# Designing a minibinder against an archaeal SpoVG family protein

The target is a SpoVG family protein from Archaea.

Target sequence: MNITEVKIRKYENNATKGFASITFDDALVITGLTILEGKNGLFVSMPQTKGKDAEGKERWFDVCFPTSKEGRQAITDAVLEAYNKEAGSKKGIGRK

Starting binder sequence: SSSSAEEEKAAELDEIATTLLEGIDKAEDKVKKAPDKEAGEKVFDEAVEKVKGKPAFPAVYDHYKEDAEDVLDEALAEAQS

The two are predicted to dock like this:
């Protein structure tokens, strides 16, 4: 599977820097990735949905996730490259 | 409607991330003033306790936990040099 498009919606809050969507092979879009500040640079949080764990407590579950280091790195590199290219990185306005 | 739900998730995530980042900063300061990594870990754990009642984001917690360990190791090395 190849990443064929990345869209960024910059939305700066305290730790949140924006949202991303990724298109694979011009055929599948994954939305809801979040770009977050870490101590060693920005990182990417996978899309989540709220559900209940085995104890009945609410938590956020990854809807999708990479199954390899190479897959994780490919997603991270593509999203952060697109994030850094986006004009107006200082804007606090996101887009859908 | 989906953008409203996305914004709600993002607000919860931002609050957790901000609290943990502040906790890492406080933990770093603790170790720089007194070279005791366990004391710093306790300060970070206090930040984790502040967000424990919220729905968890396990992968995000794991990322910030690794950041905390890295930051505390560096702070300890500086305090002892």
């Amino acid at each position: 599977m190849n990443i064929t498009e990345v869209k960024i919606r910059k939305y700066e809050n305290n730790a949140t820097k924006g949202f991303a969507s990724i298109t694979f092979d011009d055929a599948l879009v994954i939305t809801g990735l979040t770009i977050l500040e870490g101590k060693n640079g920005l990182f990417v949080s996978m899309p989540q949905t709220k559900g209940k764990d085995a104890e009945g407590k609410e938590r956020w579950f990854d809807v999708c996730f990479p199954t390899s280091k190479e897959g994780r790195q490919a997603i991270t590199d593509a999203v952060l490259e697109a994030y850094n290219k986006e004009a107006g990185s200082k804007k606090g306005i996101g887009r859908k | 409607s989906s953008s409203s739900a996305e914004e709600e998730k993002a607000a919860e995530l931002d609050e957790i991330a901000t609290t943990l980042l502040e906790g890492i900063d406080k933990a770093e300061d603790k170790v720089k003033k007194a070279p005791d990594k366990e004391a710093g870990e306790k300060v970070f754990d206090e930040a984790v306790e502040k967000v424990k009642g919220k729905p968890a984001f396990p992968a995000v917690y794991d990322h910030y936990k690794e950041d905390a360990e890295d930051v505390l190791d560096e702070a300890l090395a500086e305090a002892q040099s």

All structures and binding effects described here are computed, and none has been measured.

## The Lys39 loop and the Asn13–Thr16 loop

The first step is L21S, in the binder's helix 1, where Leu21 rests against the target's Gly38 and Lys39. Predicted binding is reduced, so the starting design remains the incumbent, the best design so far. Serine only grazes Lys39 and is probably too small and polar to cover this loop.

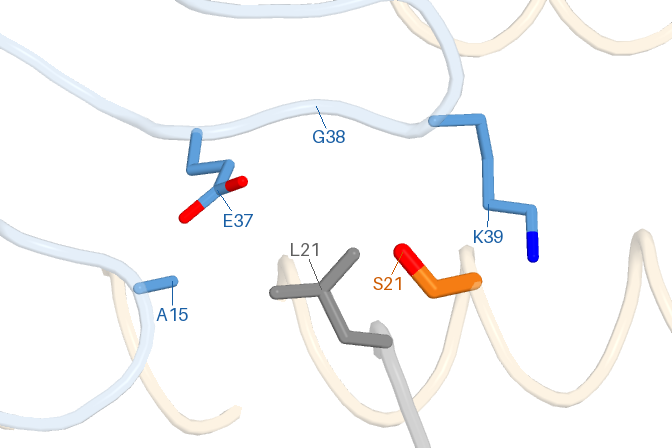
L21S beside the target's Gly38 and Lys39, with the old side chain gray, the new one orange and target residues blue. Here and below, any dashes link polar atoms that lie close in one sampled model; the text goes by what most predictions agree on, which may be fewer bonds.

The next step pairs D14N with D67A. The binder's Asp14 hydrogen-bonds to the target's Ala15 and Thr16, while Asp67, in helix 3, bonds to the target's Lys39 backbone and Asn40. Predicted binding is greatly reduced. The new asparagine still bonds to its loop, but alanine hardly reaches Lys39. Both replacements remove a negative charge, and either could be responsible.

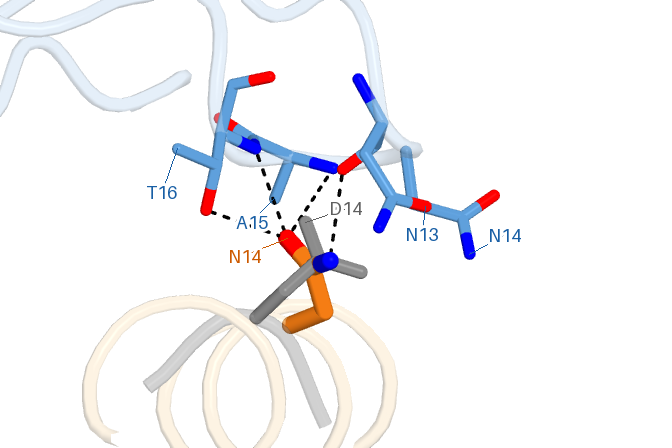
D14N at the target's loop from Asn13 to Thr16.

## The surfaces around Trp60 and Phe43

A5E and V60I come together. The binder's Ala5 has no steady partner, and its Val60 touches the target's Leu36. With this pair, predicted binding is improved, and the design becomes the incumbent. Glu5 bonds to the backbone of the target's Lys50 and lies against Trp60, while Ile60 meets the target's Phe43. Both longer side chains plausibly reach unused surface, though their shares cannot be separated.

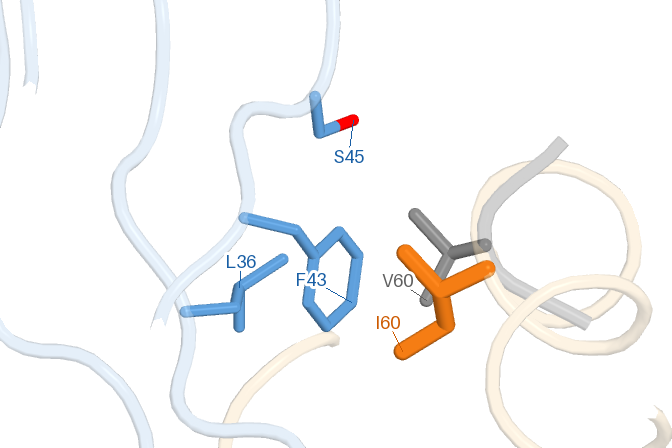
V60I near the target's Leu36, Phe43 and Ser45.

A17L is tried with D67W. The binder's Ala17 brushes the target's Ala15 and Leu36, and Asp67 holds the Lys39 backbone. The result is greatly reduced predicted binding. Leucine touches Ala15 and tryptophan lies on Lys39 and Asn40, but the backbone bond is gone, as are some bonds from the binder's Asp14. Added bulk seems a poor exchange for these polar contacts.

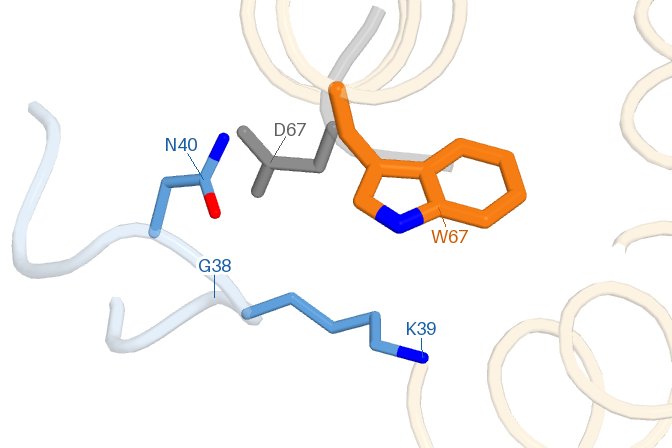
D67W beside the target's Gly38, Lys39 and Asn40.

Another step combines E6V and L21D. The binder's Glu6 forms a salt bridge with the target's Arg9 and touches Phe19, while Leu21 spans the target's Glu37 to Lys39. Predicted binding is sharply reduced. Valine keeps only Phe19, aspartate keeps only Lys39, and the binder's Tyr64 loses its bond to the Glu37 backbone. Losing leucine probably contributes, as it did with serine.

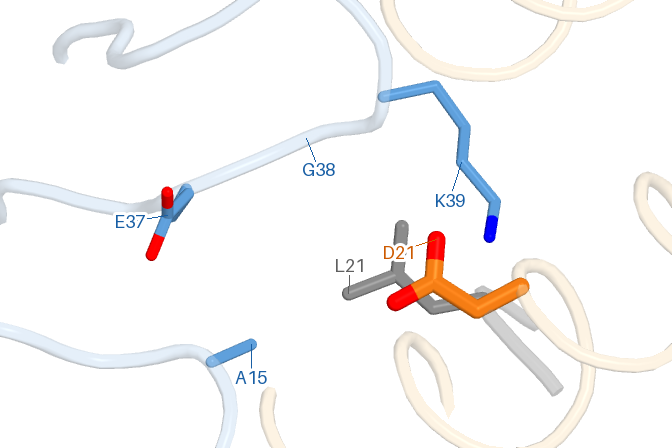
L21D near the target's Glu37, Gly38 and Lys39.

E12D and A56L alter two binder residues that only skim the target's Trp60. Predicted binding is essentially unchanged, and the incumbent stays. Asp12 remains marginal, while Leu56, in a binder loop, settles against the target's Gln48 and Trp60. The binder's Asp14 loses some contacts, so gains and losses may cancel.

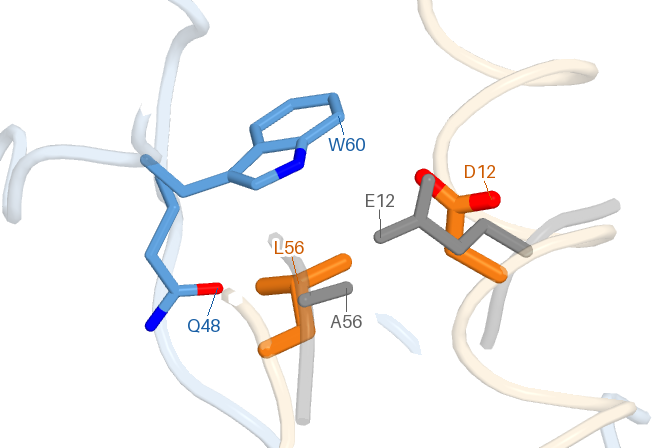
A56L and E12D with the target's Gln48 and Trp60.

## The Phe19 patch and Lys50

E6M is paired with G53D. The binder's Glu6 engages the target's Arg9 and Phe19, whereas Gly53, in a loop, has no lasting contact. Predicted binding is improved, and both replacements enter the incumbent. Methionine gives up the salt bridge but covers the target's Phe19 and Gly32, and the binder's Lys9 gains a bond to Gln48. A long, flexible, nonpolar chain may suit this patch. Asp53 finds no steady partner, although an indirect contribution remains possible.

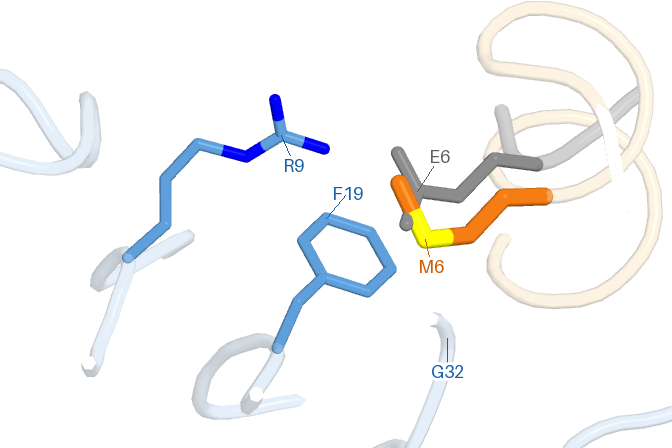
E6M among the target's Arg9, Phe19 and Gly32.

E8L replaces a binder glutamate that makes a salt bridge with the target's Lys50 and leans on Trp60. This single change leaves predicted binding reduced. Leucine holds neither contact, and the binder's Lys9 loses a bond to the target's Met46 backbone. Glutamate probably fits because its carbon chain can lie on the ring while its charge meets the lysine.

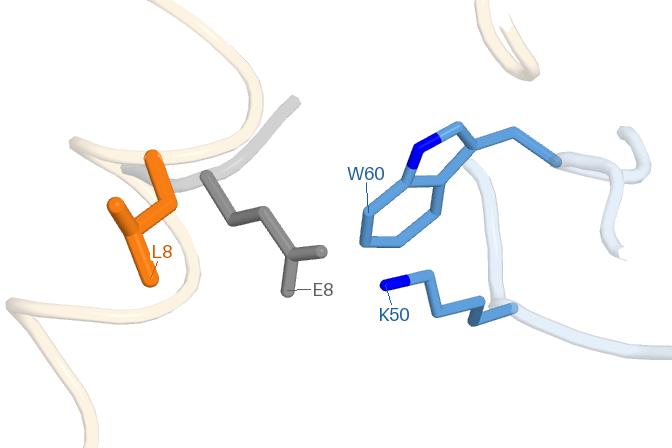
E8L near the target's Lys50 and Trp60.

## The stretch from Glu37 to Phe43

I24G and V71W change two binder residues that both press on the target's Lys39. Here predicted binding is reduced. Glycine loses the contact, and tryptophan adds no new partner. Glycine also tends to loosen helices, so the cost could lie in packing, in folding or in both.

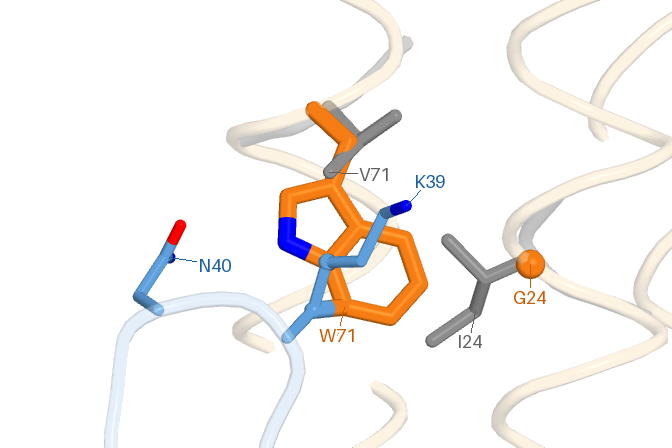
V71W and I24G near the target's Lys39 and Asn40.

H63I and Y64P lie side by side in helix 3. The binder's His63 and Tyr64 both contact the target's Phe43, and the tyrosine also bonds to the Glu37 backbone. Predicted binding is greatly reduced. The complex cannot be modelled with confidence, so no new contacts can be described. Proline lacks the backbone NH that a helix needs, which makes it a suspect, but its effect is not isolated.

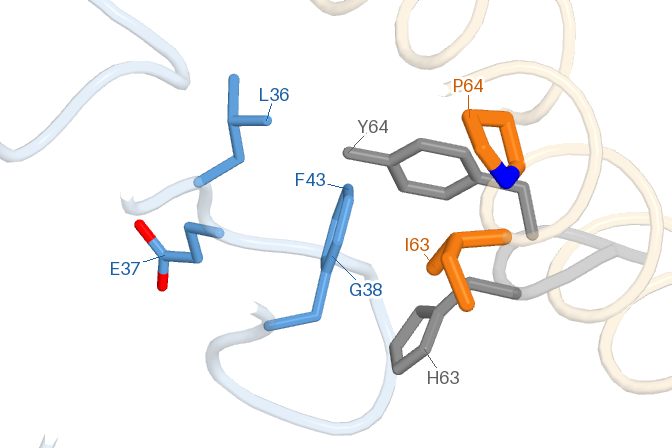
Y64P and H63I with the target's Leu36, Glu37, Gly38 and Phe43.

E5D is combined with Y64L. The binder's Glu5 bonds to the target's Thr49 and Lys50 backbone and touches Trp60, while Tyr64 links the target's Glu37 and Phe43. Together they leave predicted binding greatly reduced. Aspartate retains only Trp60 and leucine only Phe43. The shorter acid apparently cannot reach its bonding partners, and leucine has no hydroxyl to offer.

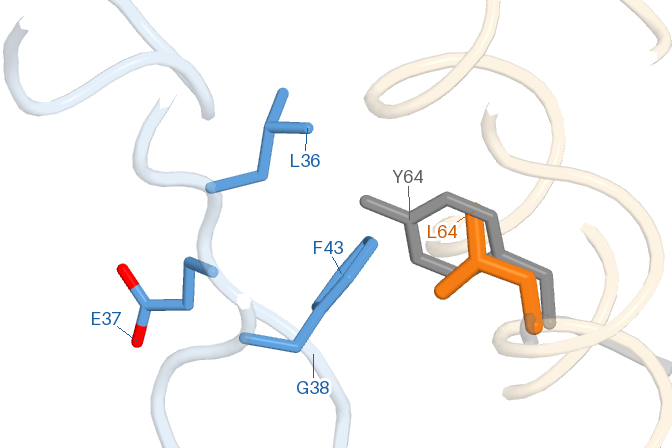
Y64L beside the target's Leu36, Glu37, Gly38 and Phe43.

## The contact face of helix 1

A10L and A17F enlarge two binder alanines, the first resting on the target's Phe19 and the second just reaching Ala15 and Leu36. Predicted binding is reduced. Leucine adds the target's Tyr11 and Thr16, and phenylalanine meets Asn14, Ala15 and Glu37. However, the binder's Met6 leaves Phe19, and Glu5 and Glu8 leave Trp60. The extra bulk may lever the helix away from these aromatic rings.

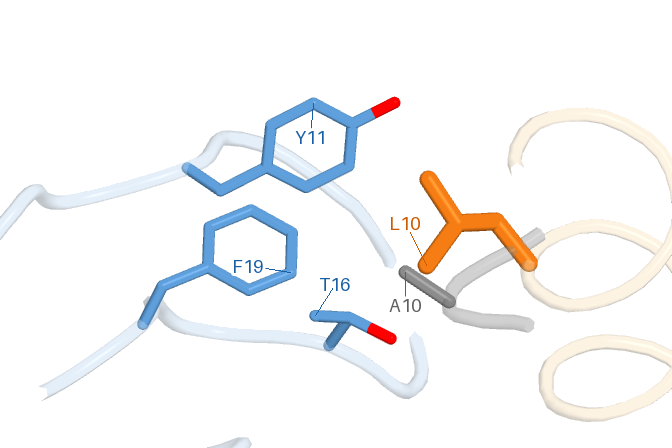
A10L among the target's Tyr11, Thr16 and Phe19.

Next come E5K and A59G. The binder's Glu5 engages the target's Thr49, Lys50 and Trp60, while Ala59 lightly touches Ser45 and Gln48. Again predicted binding is reduced. Lys5 finds no stable contact, perhaps because it cannot accept hydrogen bonds and shares the charge of the target's Lys50. Gly59 stays peripheral but could weaken helix 3.

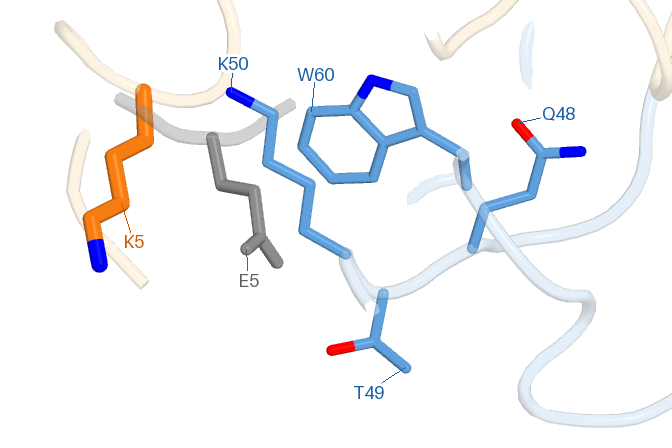
E5K near the target's Gln48, Thr49, Lys50 and Trp60.

M6E is tested with L21I. The binder's Met6 covers the target's Phe19 and Gly32, and Leu21 lies along Glu37 to Lys39. The pair gives reduced predicted binding. Glutamate restores the salt bridge to the target's Arg9 but loses Gly32, and isoleucine makes only glancing contacts. Both may contribute, and leucine's shape seems to matter as well as its nonpolar character.

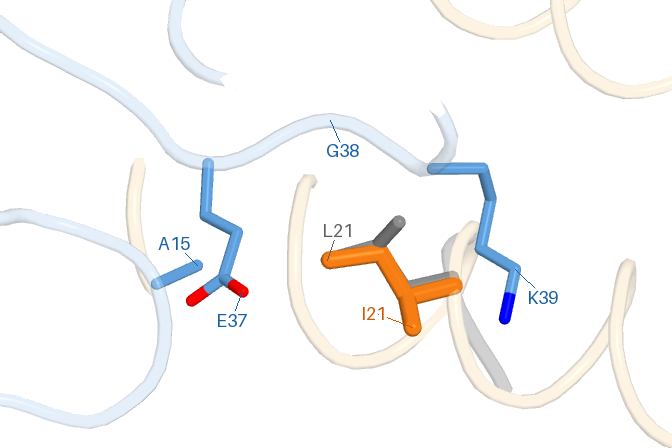
L21I near the target's Ala15, Glu37, Gly38 and Lys39.

A11K changes a binder alanine that has no regular target partner. Predicted binding is about the same, so the replacement is not kept. Lysine merely brushes the target's Tyr11, which suggests that this position faces mostly solvent.

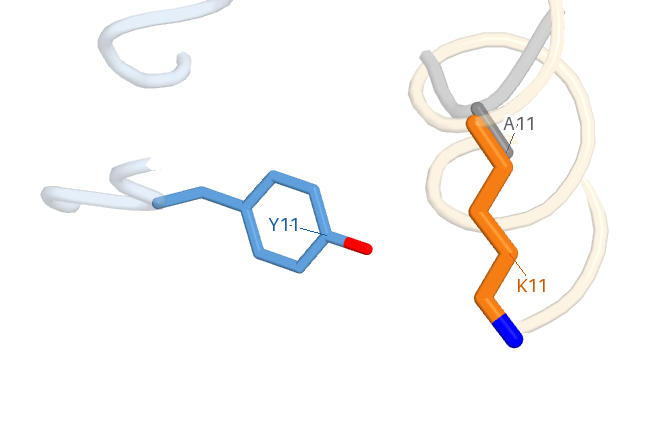
A11K beside the target's Tyr11.

E5A comes with E12D. The binder's Glu5 bonds to the target's Thr49 and Lys50, while Glu12 only grazes Trp60. In this step predicted binding is reduced. Alanine loses both bonds, and aspartate stays as marginal as glutamate. Since E12D was part of a neutral pair earlier, position 5 is the likelier cause.

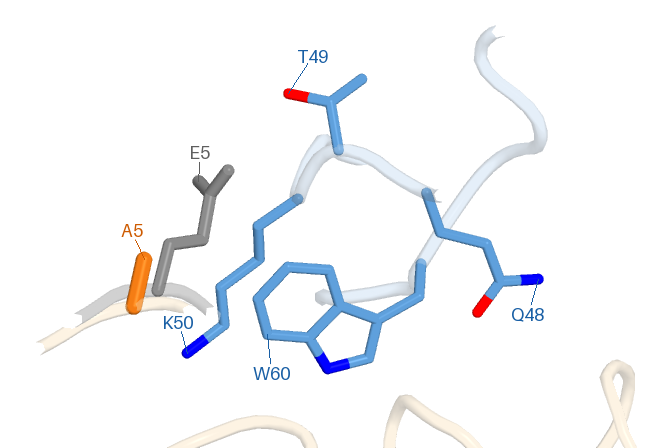
E5A near the target's Gln48, Thr49, Lys50 and Trp60.

L13S is paired with T18Y. The binder's Leu13 sits on the target's Thr34 and Leu36, and Thr18 skims Asn14 and Ala15. Predicted binding is reduced. Serine largely vacates the strand surface. Tyrosine bonds to the Ala15 backbone, but the binder's Asp14 loses bonds to the target's Asn14. Lost nonpolar cover and a disturbed loop are both plausible causes.

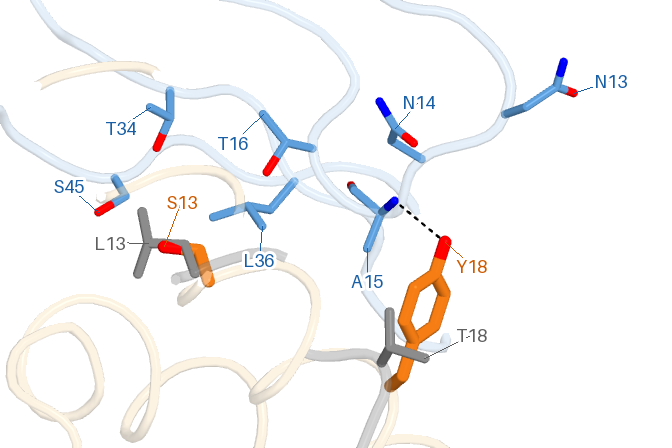
T18Y and L13S with the target's Asn14, Ala15, Thr34 and Leu36.

## The polar sites at Gln48 and Lys39

K9R replaces a binder lysine that bonds to the target's Gln48 and Met46 backbone and lies against Gln48 and Trp60. Predicted binding is improved, making this design the incumbent. Arginine keeps those contacts and adds hydrogen bonds to the target's Thr34 and Ser45. Its broad guanidinium group can donate bonds in several directions, which probably suits this cluster of acceptors.

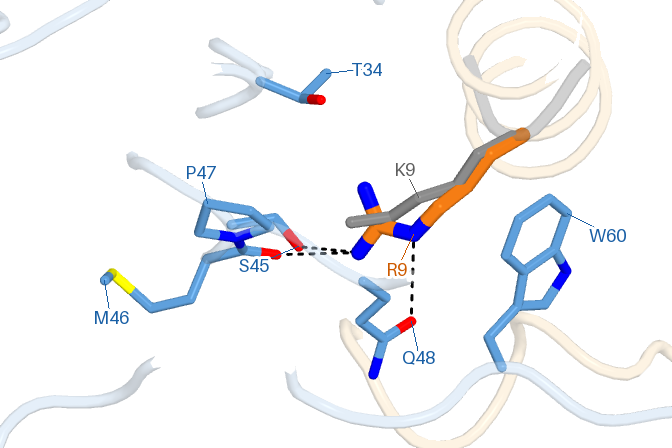
K9R among the target's Thr34, Ser45, Met46, Gln48 and Trp60.

D67Q changes the binder aspartate that touches the target's Lys39 and bonds to its backbone. Predicted binding is reduced. Glutamine preserves the bond and also touches Gly38, so the contacts do not readily explain the loss. Negative charge near Lys39 may matter, since alanine, tryptophan and glutamine all remove it.

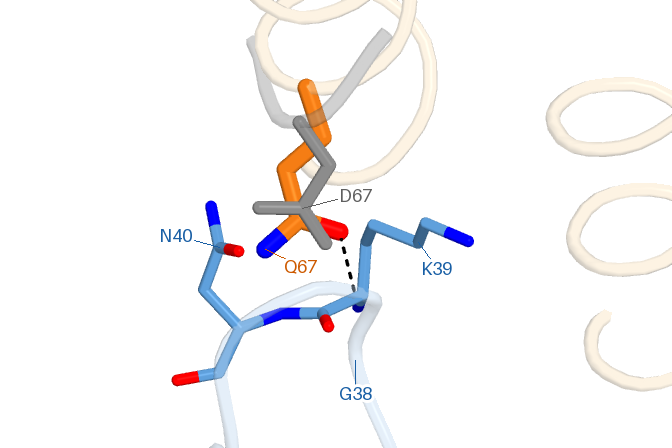
D67Q beside the target's Gly38, Lys39 and Asn40.

## What the target wants

The best design overall carries A5E, E6M, K9R, G53D and V60I. Its predicted binding is greatly improved over the start, and its interface is modelled with confidence.

Final sequence: SSSSEMEERAAELDEIATTLLEGIDKAEDKVKKAPDKEAGEKVFDEAVEKVKDKPAFPAIYDHYKEDAEDVLDEALAEAQS

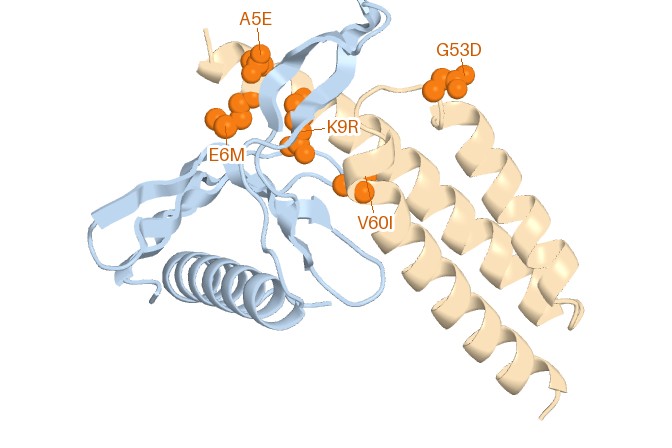
The final complex, with the target pale blue, the binder pale orange and the changed side chains as orange spheres.

The predictions favor long polar side chains early in helix 1: glutamates at binder positions 5 and 8 for the target's Lys50 and Trp60, and arginine at 9 for Thr34, Ser45, Met46 and Gln48. At the target's Lys39 loop they favor leucine at 21 and aspartate at 67, with Ile24, Asp25 and Val71 in support.

The remaining preferences rest on paired replacements and are less certain. The binder's Met6 and Leu13 supply nonpolar cover for the target's Phe19 and Leu36, and its Asp14 bonds to the Asn14–Thr16 loop. The binder's Ile60, His63 and Tyr64 gather on Phe43, with the tyrosine also bonding to the Glu37 backbone.

The predictions argue against bulk at positions 10 and 17, proline or glycine within the helices, and shortening or neutralizing the acids that carry the interface. Extra contacts seem to help only when the existing ones survive.